The target is a DUF4304 domain-containing protein from Clostridia.

Target sequence: MKHYKSWSGLKKQLTELLCEPLKYRITYFLTRYHKVHNSYGRASIRLDGKELVIFSWTAAYKQEHDVYNRWKETGEWDYNAPELKRKWNQEATLSDYDFLKAATDFLQLSIEEALESENYLIRVFAIMDKRVGKRTLEAISESEEYKSYPSWVRQFYELRLGISLCR

Starting minibinder: GPPIYYDDVFVTIRKEGEEELSHPPSMFRGLSAKQIREDLEIILKADYGEKVRLDITVESSEKNGKPVAYVDVEITDPQ

The predicted pose of the binder on its target:
């Protein structure tokens, strides 16, 4: 059974899972654009008040553009086309809705499942999670797989490894 | 007279060095040209930076007897 939690509840749960060094440095933000005539959302992950990545209407618009162009070529109207999902995941073309869904899904996964998710945003939540201990972080650092991830994802891995393994 | 409220809105967004985005189903249905400009100013400045220049043109047209808007946005980085 799926339950859509309020943003305040999701934000609290995500924040409580942050590892101690990041708990007061990482902020999850979601709001509507102020004074627009229709309801549009904007989410971000901030480090010390600076937006590291945003998830907004502009990304939703880019997704609509890609779906429309694919439909013109293939006849299929499909928001779940694997090649589009991979493109959006790679480019951080993810909306505020995608942020809310990823947060909801993350909270239902084991930390092991989250670290291996095909959804890079879920991996971002996981790498900052206090349940990821030093032994796992050492394995991640040694494998160096994260260095092949898109820069928007990799920055969170580098952040966590730097604060938890660096002396 | 009263403003036209568009049944559908087709937006093209152009910025040098980025893929031109065009013709997706619009989230601005039911808005006037003035309201579309206002919303795009707010949204795009929030996403691209408060100091970007936005050149927004709204062209009225008709499709199947209903008013539609074609909106062109050029985004220019600050000087």
């Amino acid at each position: 059974m799926k339950h859509y939690k309020s943003w305040s509840g999701l934000k609290k749960q995500l924040t409580e899972l942050l590892c101690e060094p990041l708990k007061y440095r990482i902020t999850y933000f979601l709001t509507r654009y102020h004074k627009v005539h229709n309801s549009y959302g904007r989410a971000s992950i901030r480090l010390d008040g600076k937006e590291l990545v945003i998830f907004s209407w502009t990304a939703a618009y880019k997704q609509e553009h890609d779906v429309y162009n694919r439909w013109k070529e293939t006849g299929e109207w499909d928001y779940n086309a694997p090649e589009l999902k991979r493109k959006w995941n790679q480019e951080a073309t993810l909306s505020d809705y995608d942020f809310l869904k990823a947060a909801t899904d993350f909270l239902q996964l084991s930390i092991e499942e989250a670290l291996e998710s095909e959804n890079y945003l879920i991996r971002v939540f996981a790498i900052m999670d206090k349940r990821v201990g030093k032994r796992t972080l050492e394995a991640i650092s040694e494998s160096e797989e994260y260095k092949s991830y898109p820069s928007w994802v990799r920055q969170f891995y580098e952040l966590r490894l730097g604060i938890s393994l660096c002396r | 007279g009263p403003p036209i409220y568009y049944d559908d809105v087709f937006v093209t967004i152009r910025k040098e060095g980025e893929e031109e985005l065009s013709h997706p189903p619009s989230m601005f249905r039911g808005l006037s040209a003035k309201q579309i400009r206002e919303d795009l100013e707010i949204i795009l400045k929030a996403d691209y930076g408060e100091k970007v220049r936005l050149d927004i043109t709204v062209e009225s047209s008709e499709k199947n007897g209903k008013p539609v808007a074609y909106v062109d946005v050029e985004i220019t980085d600050p000087q």

Every structure and outcome here is a computer prediction, and none has been measured.

What happens when Q35M replaces a glutamine in the binder's helix that rests against the target's H37? The variant ranks about level with its parent, the starting design, and the swap is not kept. Methionine makes the same contact, so this position seems not to need a polar amide.

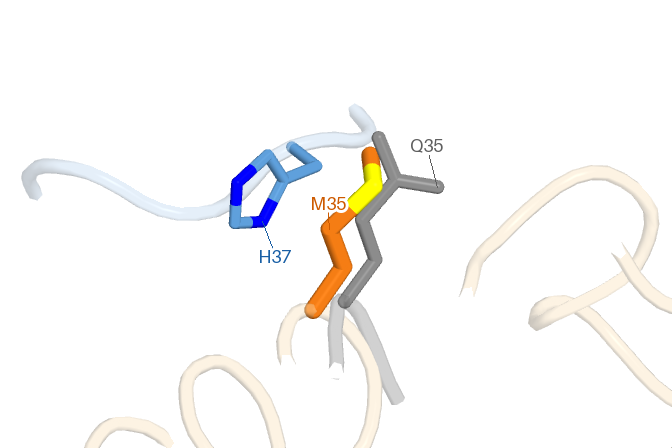
Q35M beside the target's H37, with the old side chain gray, the new one orange and target residues blue. Here and below, any dashes link polar atoms that lie close in one sampled model; the text follows the consensus of the predictions, so the two can differ.

The binder's D47, on the same helix, forms a salt bridge with the target's R42, hydrogen-bonds to Y33, S56 and T58, and touches I54. How does D47N fare? It ranks worse, and the model cannot place the variant reliably. Asparagine is nearly the same shape but neutral, which suggests that the negative charge matters.

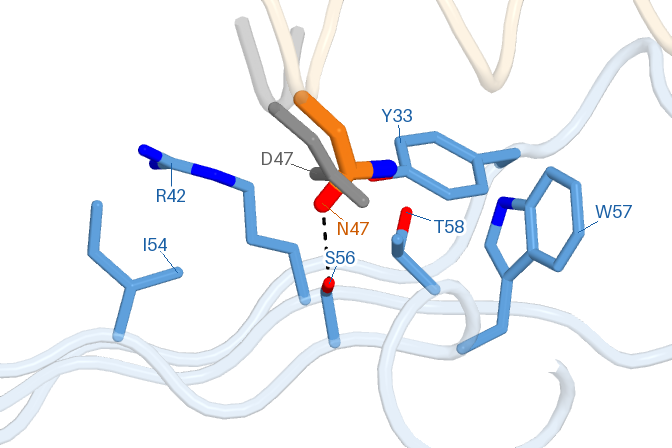
D47N with the target's Y33, R42, I54, S56, W57 and T58.

What about E20L together with D39E? The binder's E20, in a loop, only grazes the target's H65, while its helical D39 lies against V36 and H37 and hydrogen-bonds to the backbone and side chain of H37. The calculation disfavors the pair and finds no dependable binding arrangement. A longer acid may overshoot those bonds, but either swap could be responsible.

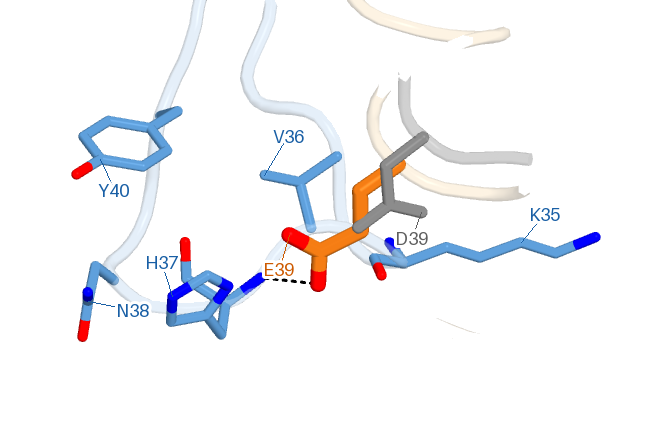
D39E with the target's K35, V36, H37, N38 and Y40.

How does the design respond to P24R, at a loop proline that brushes the target's Y68, plus D47Q, at the aspartate paired with the target's R42? It ranks worse, and its placement is uncertain. Losing the salt bridge would fit the D47N result, though removing a rigid proline may also contribute.

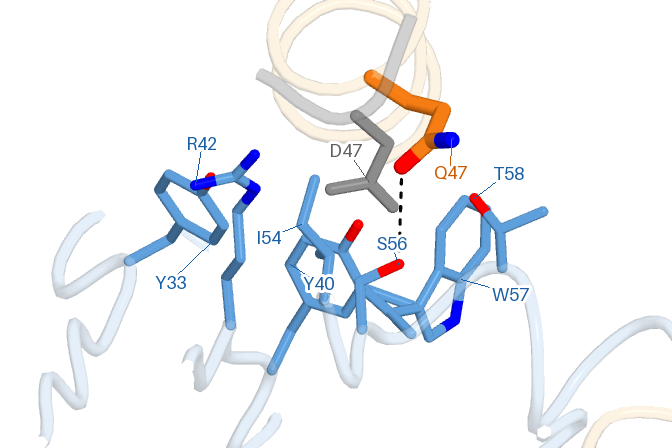
D47Q with the target's Y33, Y40, R42, I54, S56, W57 and T58.

In the binder's helix, L44 skims the target's W57 and T58, and A46 touches the target's Y33 and makes a backbone hydrogen bond to R42. Where do L44H and A46I leave the design? This variant is disfavored, with no trustworthy model of the complex. Isoleucine might crowd Y33, or histidine might suit a hydrophobic spot poorly, and the two effects cannot be separated.

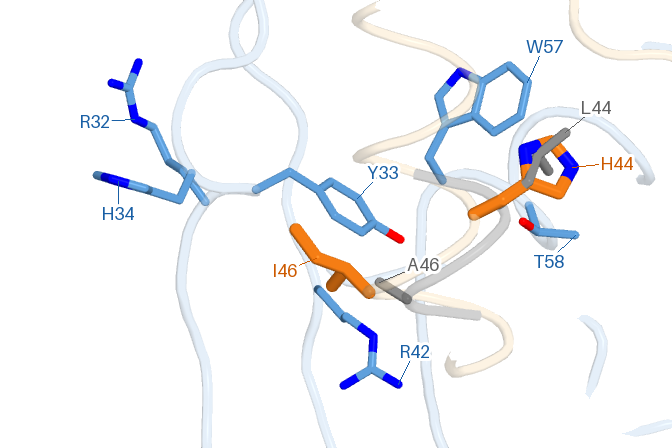
A46I and L44H, laid onto the parent's pose, with the target's R32, Y33, H34, R42, W57 and T58.

What does D47I do at the binder position that meets the target's Y33, R42, I54, S56 and T58? It ranks worse and cannot be positioned with confidence. Isoleucine offers neither charge nor side-chain hydrogen bonds, and the likeliest common thread among the swaps here is the lost carboxylate.

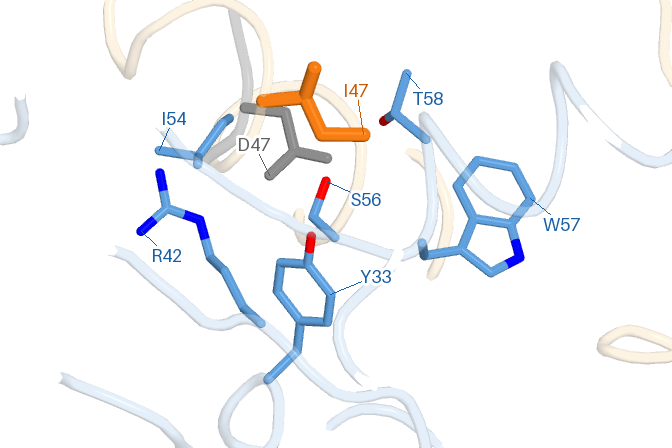
D47I, laid onto the parent's pose, with the target's Y33, R42, I54, S56, W57 and T58.

How does E20D, shortening the binder glutamate that grazes the target's H65, affect the ranking? It makes little difference, and the parent stays. The variant shows a backbone hydrogen bond to H65, but side-chain length seems unimportant here as long as the residue is acidic.

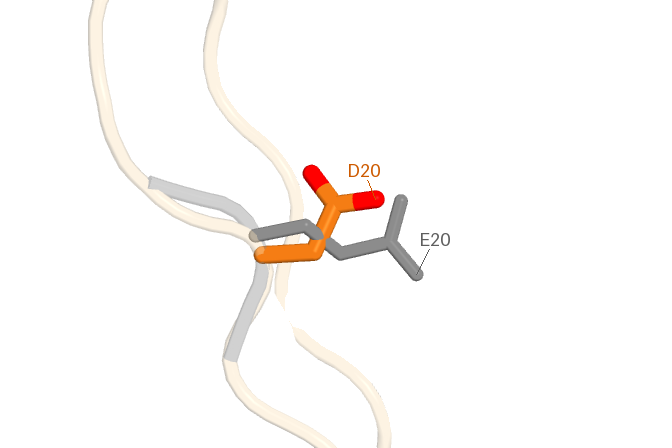
E20D, with no target residue near enough to be drawn.

The binder's loop residue F28 nestles against the target's Y40 and W57. What comes of adding a hydroxyl with F28Y? The calculation disfavors it and leaves the binder's position in doubt. Perhaps the hydroxyl lacks room or a partner among these rings, but there are no reliable contacts to check.

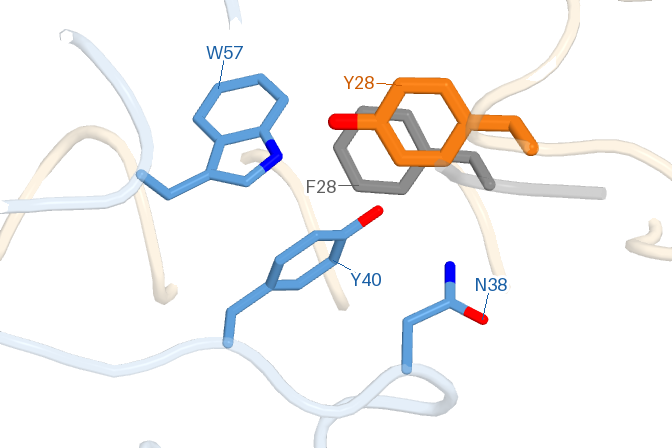
F28Y with the target's N38, Y40 and W57.

What follows from I43H, at the binder helix position that sits among the target's Y33, V36, Y40 and W57? The variant ranks far better and becomes the parent. Histidine keeps those contacts and adds a hydrogen bond to the target's N38, as does the binder's D39, to the N38 backbone. The binder's A46 loses its contact with Y33, and D47 its hydrogen bond to it. A flat ring with polar nitrogens probably suits an aromatic pocket with a polar rim.

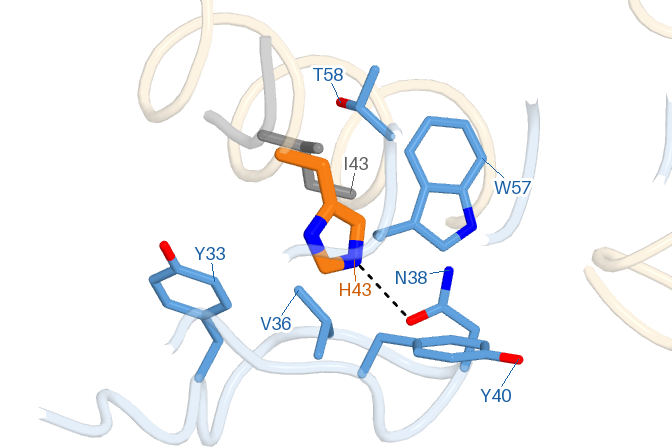
I43H with the target's Y33, V36, N38, Y40, W57 and T58.

The binder's D39 now hydrogen-bonds to both H37 and N38 of the target and still touches V36. What is the effect of D39G? It ranks worse. Glycine keeps only a faint contact with V36, so the binder likely loses its hold on this target loop, and glycine may also loosen the helix.

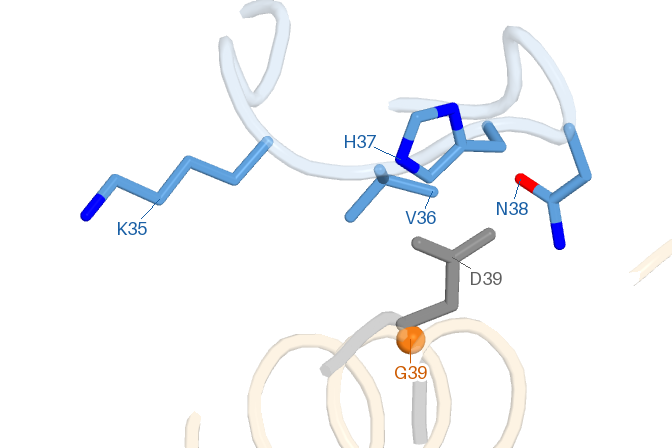
D39G with the target's K35, V36, H37 and N38.

How does H43K compare, given that the binder's histidine contacts the target's Y33, V36, Y40 and W57 and bonds to N38? The calculation strongly disfavors it. Lysine touches only Y33 and W57, and both it and the binder's D39 lack the earlier bonds to N38. A flexible, charged chain seems to fill this pocket less well than a compact residue.

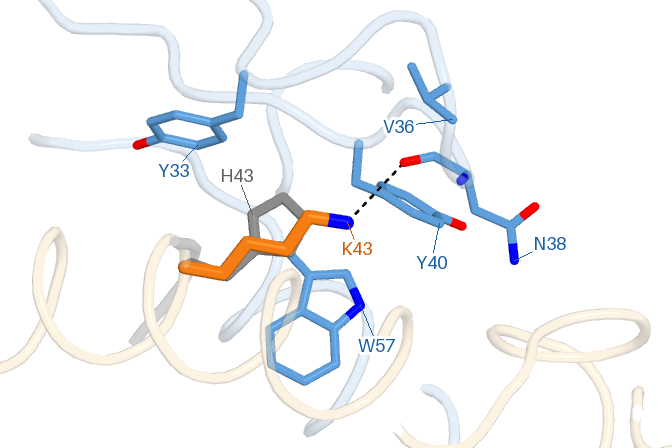
H43K with the target's Y33, V36, N38, Y40 and W57.

The binder's I13, on its first strand, lies against the target's W57 and Y61, and its loop residue L31 touches H37. What do I13Q and L31F do together? The pair ranks worse. Phenylalanine reaches N38 as well as H37, but glutamine retains only Y61. Lost hydrophobic contact with W57 is a plausible cause, although neither swap is tested alone.

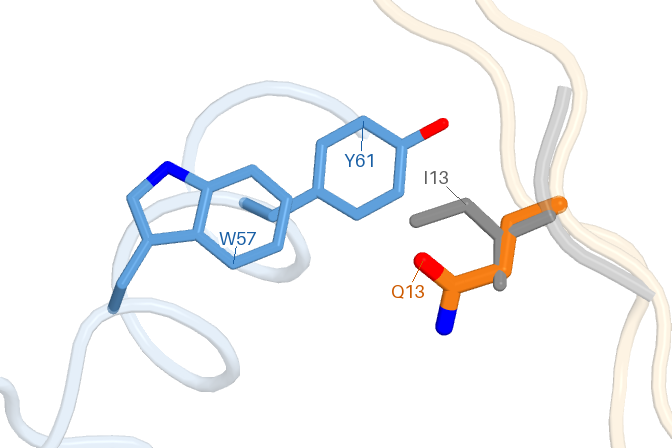
I13Q with the target's W57 and Y61.

What happens with Q35R, at the binder glutamine next to the target's H37? This variant is disfavored. Arginine still touches H37, so the contacts do not explain the drop. Since neutral methionine is tolerated, the positive charge or extra bulk may be the difficulty.

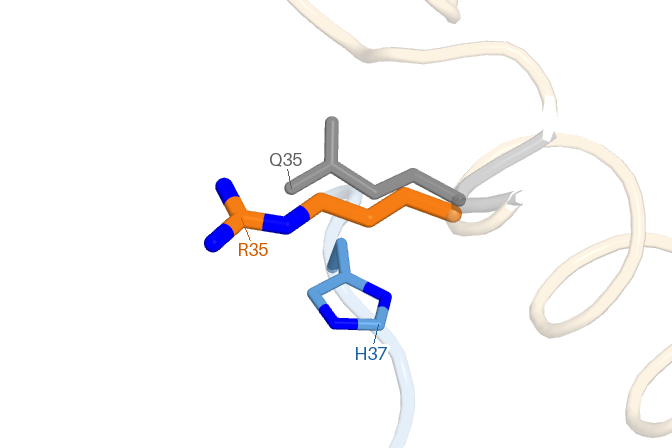
Q35R with the target's H37.

The binder's E20 brushes the target's H65, and H23, on its second strand, brushes Y61 and Y68. How do E20L and H23R fare? Together they rank far worse. Leucine still skims H65, arginine skims only Y68, and the binder's D39 loses its bond to the target's N38 backbone. These modest changes do not account well for so large a fall. E20L has now appeared in two disfavored pairs, but never alone.

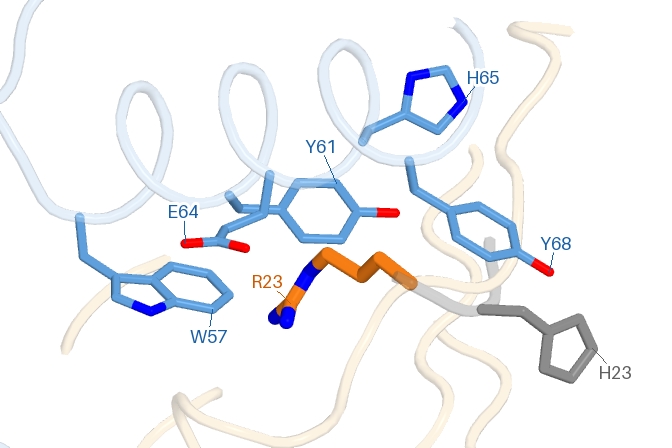
H23R with the target's W57, Y61, E64, H65 and Y68.

On that second strand, the binder's L21 rests on Y61, K62 and H65 of a target helix. What does L21F bring? The calculation favors it, and it joins I43H in the parent. Phenylalanine meets the same residues, probably covering them more fully with its broad ring. Nearby, the binder's I13 gains a backbone hydrogen bond to Y61, and its P25 shifts from the target's Y68 and W77 toward Y61 and H65.

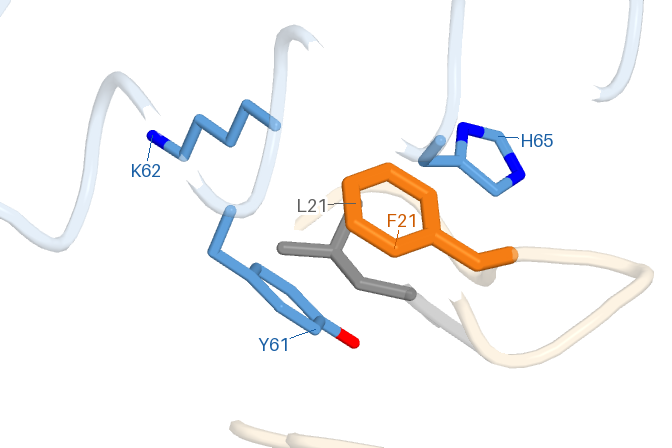
L21F with the target's Y61, K62 and H65.

How much does I13L matter, where the binder's isoleucine touches the target's W57 and Y61 and makes that backbone bond? The variant ranks worse. Leucine keeps its contact with Y61 but loses the bond and, like glutamine, no longer touches W57. Hydrophobicity alone appears insufficient, and isoleucine's branching near the backbone may suit both the strand and the reach to W57.

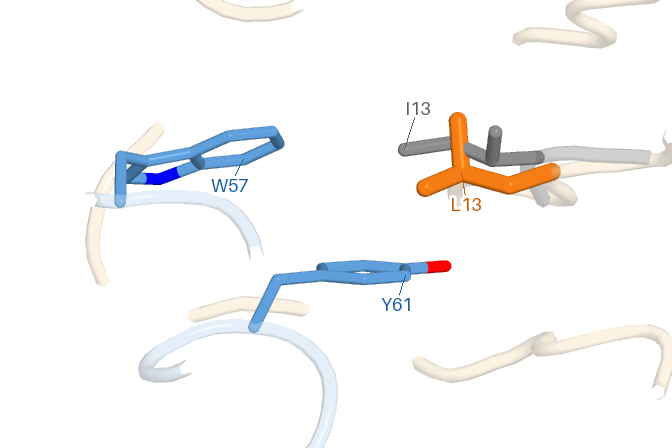
I13L with the target's W57 and Y61.

The binder's loop residue M27 lies against the target's W57, Y61 and E64, while its D39 bonds to H37 and N38. What results from M27L with D39M? The pair is heavily disfavored, and no reliable complex emerges. Methionine cannot reproduce the aspartate's hydrogen bonds, which fits the D39G result, but the branched leucine could share the blame.

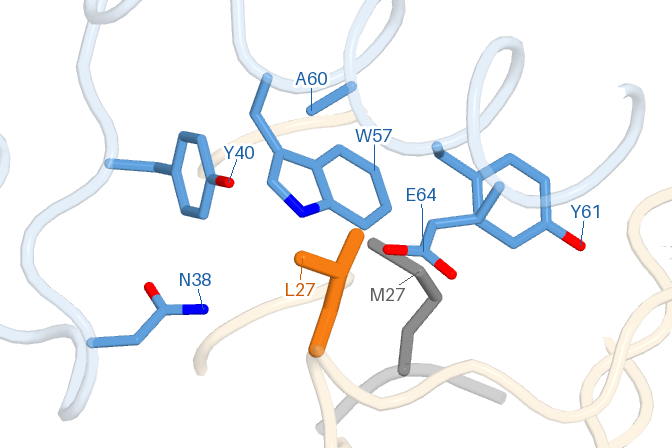
M27L with the target's N38, Y40, W57, A60, Y61 and E64.

What about H23A combined with Q35M? In this parent, the binder's H23 touches the target's Y68 and K72 and hydrogen-bonds to K72, while its Q35 rests against H37. The variant ranks better, and both swaps are kept. Methionine stays against H37. Alanine gives up Y68 and K72 but settles against Y61, E64 and H65, with a backbone hydrogen bond to Y61, and the binder's F10 and P24 now reach Y68. A small residue may let the strand lie closer to the target helix. Q35M alone changes little in the starting design, which hints at H23A as the cause without isolating it.

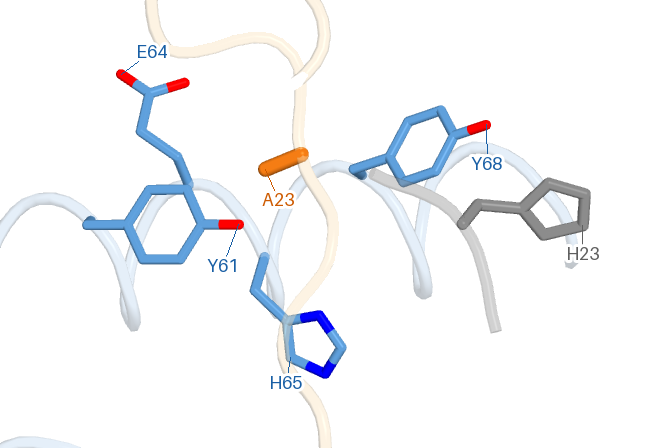
H23A, with the old binder laid onto the new pose, beside the target's Y61, E64, H65 and Y68.

The best design overall carries L21F, H23A, Q35M and I43H. It ranks far better than the start, and its predicted interface is confident.

Final sequence: GPPIYYDDVFVTIRKEGEEEFSAPPSMFRGLSAKMIREDLEIHLKADYGEKVRLDITVESSEKNGKPVAYVDVEITDPQ

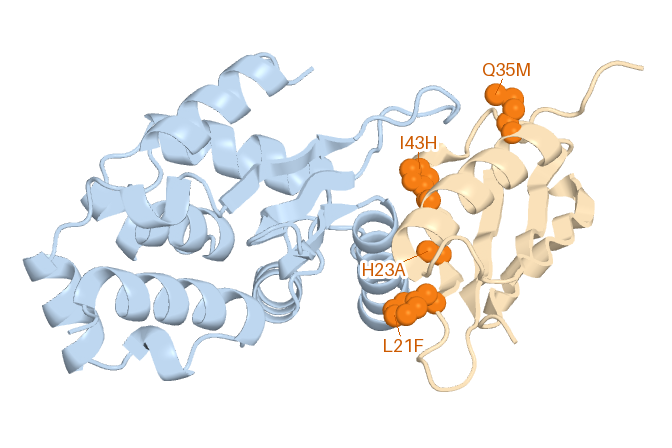
The final complex, with the target pale blue, the binder pale orange and the side chains that differ from the start as orange spheres.

What, then, does this target want from a binder? On the binder's helix, the predictions favor aspartate at 47 to meet the target's R42, S56 and T58, and aspartate at 39 to hydrogen-bond with the loop around H37. Between them, they favor histidine at 43 among the target's Y33, V36, Y40 and W57. Its bond to N38 is absent from the final model, so the ring's fit may matter as much as that bond.

On the binder's strands and the loop that follows, the predictions favor shaped, nonpolar side chains: isoleucine at 13 against the target's W57 and Y61, phenylalanine at 21 over Y61, K62 and H65, and phenylalanine at 28 beside W57. Alanine at 23 is favored more tentatively, and position 35 accepts glutamine or methionine.

The calculation disfavors removing the charge at binder position 47, glycine at 39, lysine at 43, arginine at 35, tyrosine at 28 and leucine at 13. Swaps seen only in disfavored pairs, such as E20L, H23R and M27L, remain suspect but unresolved.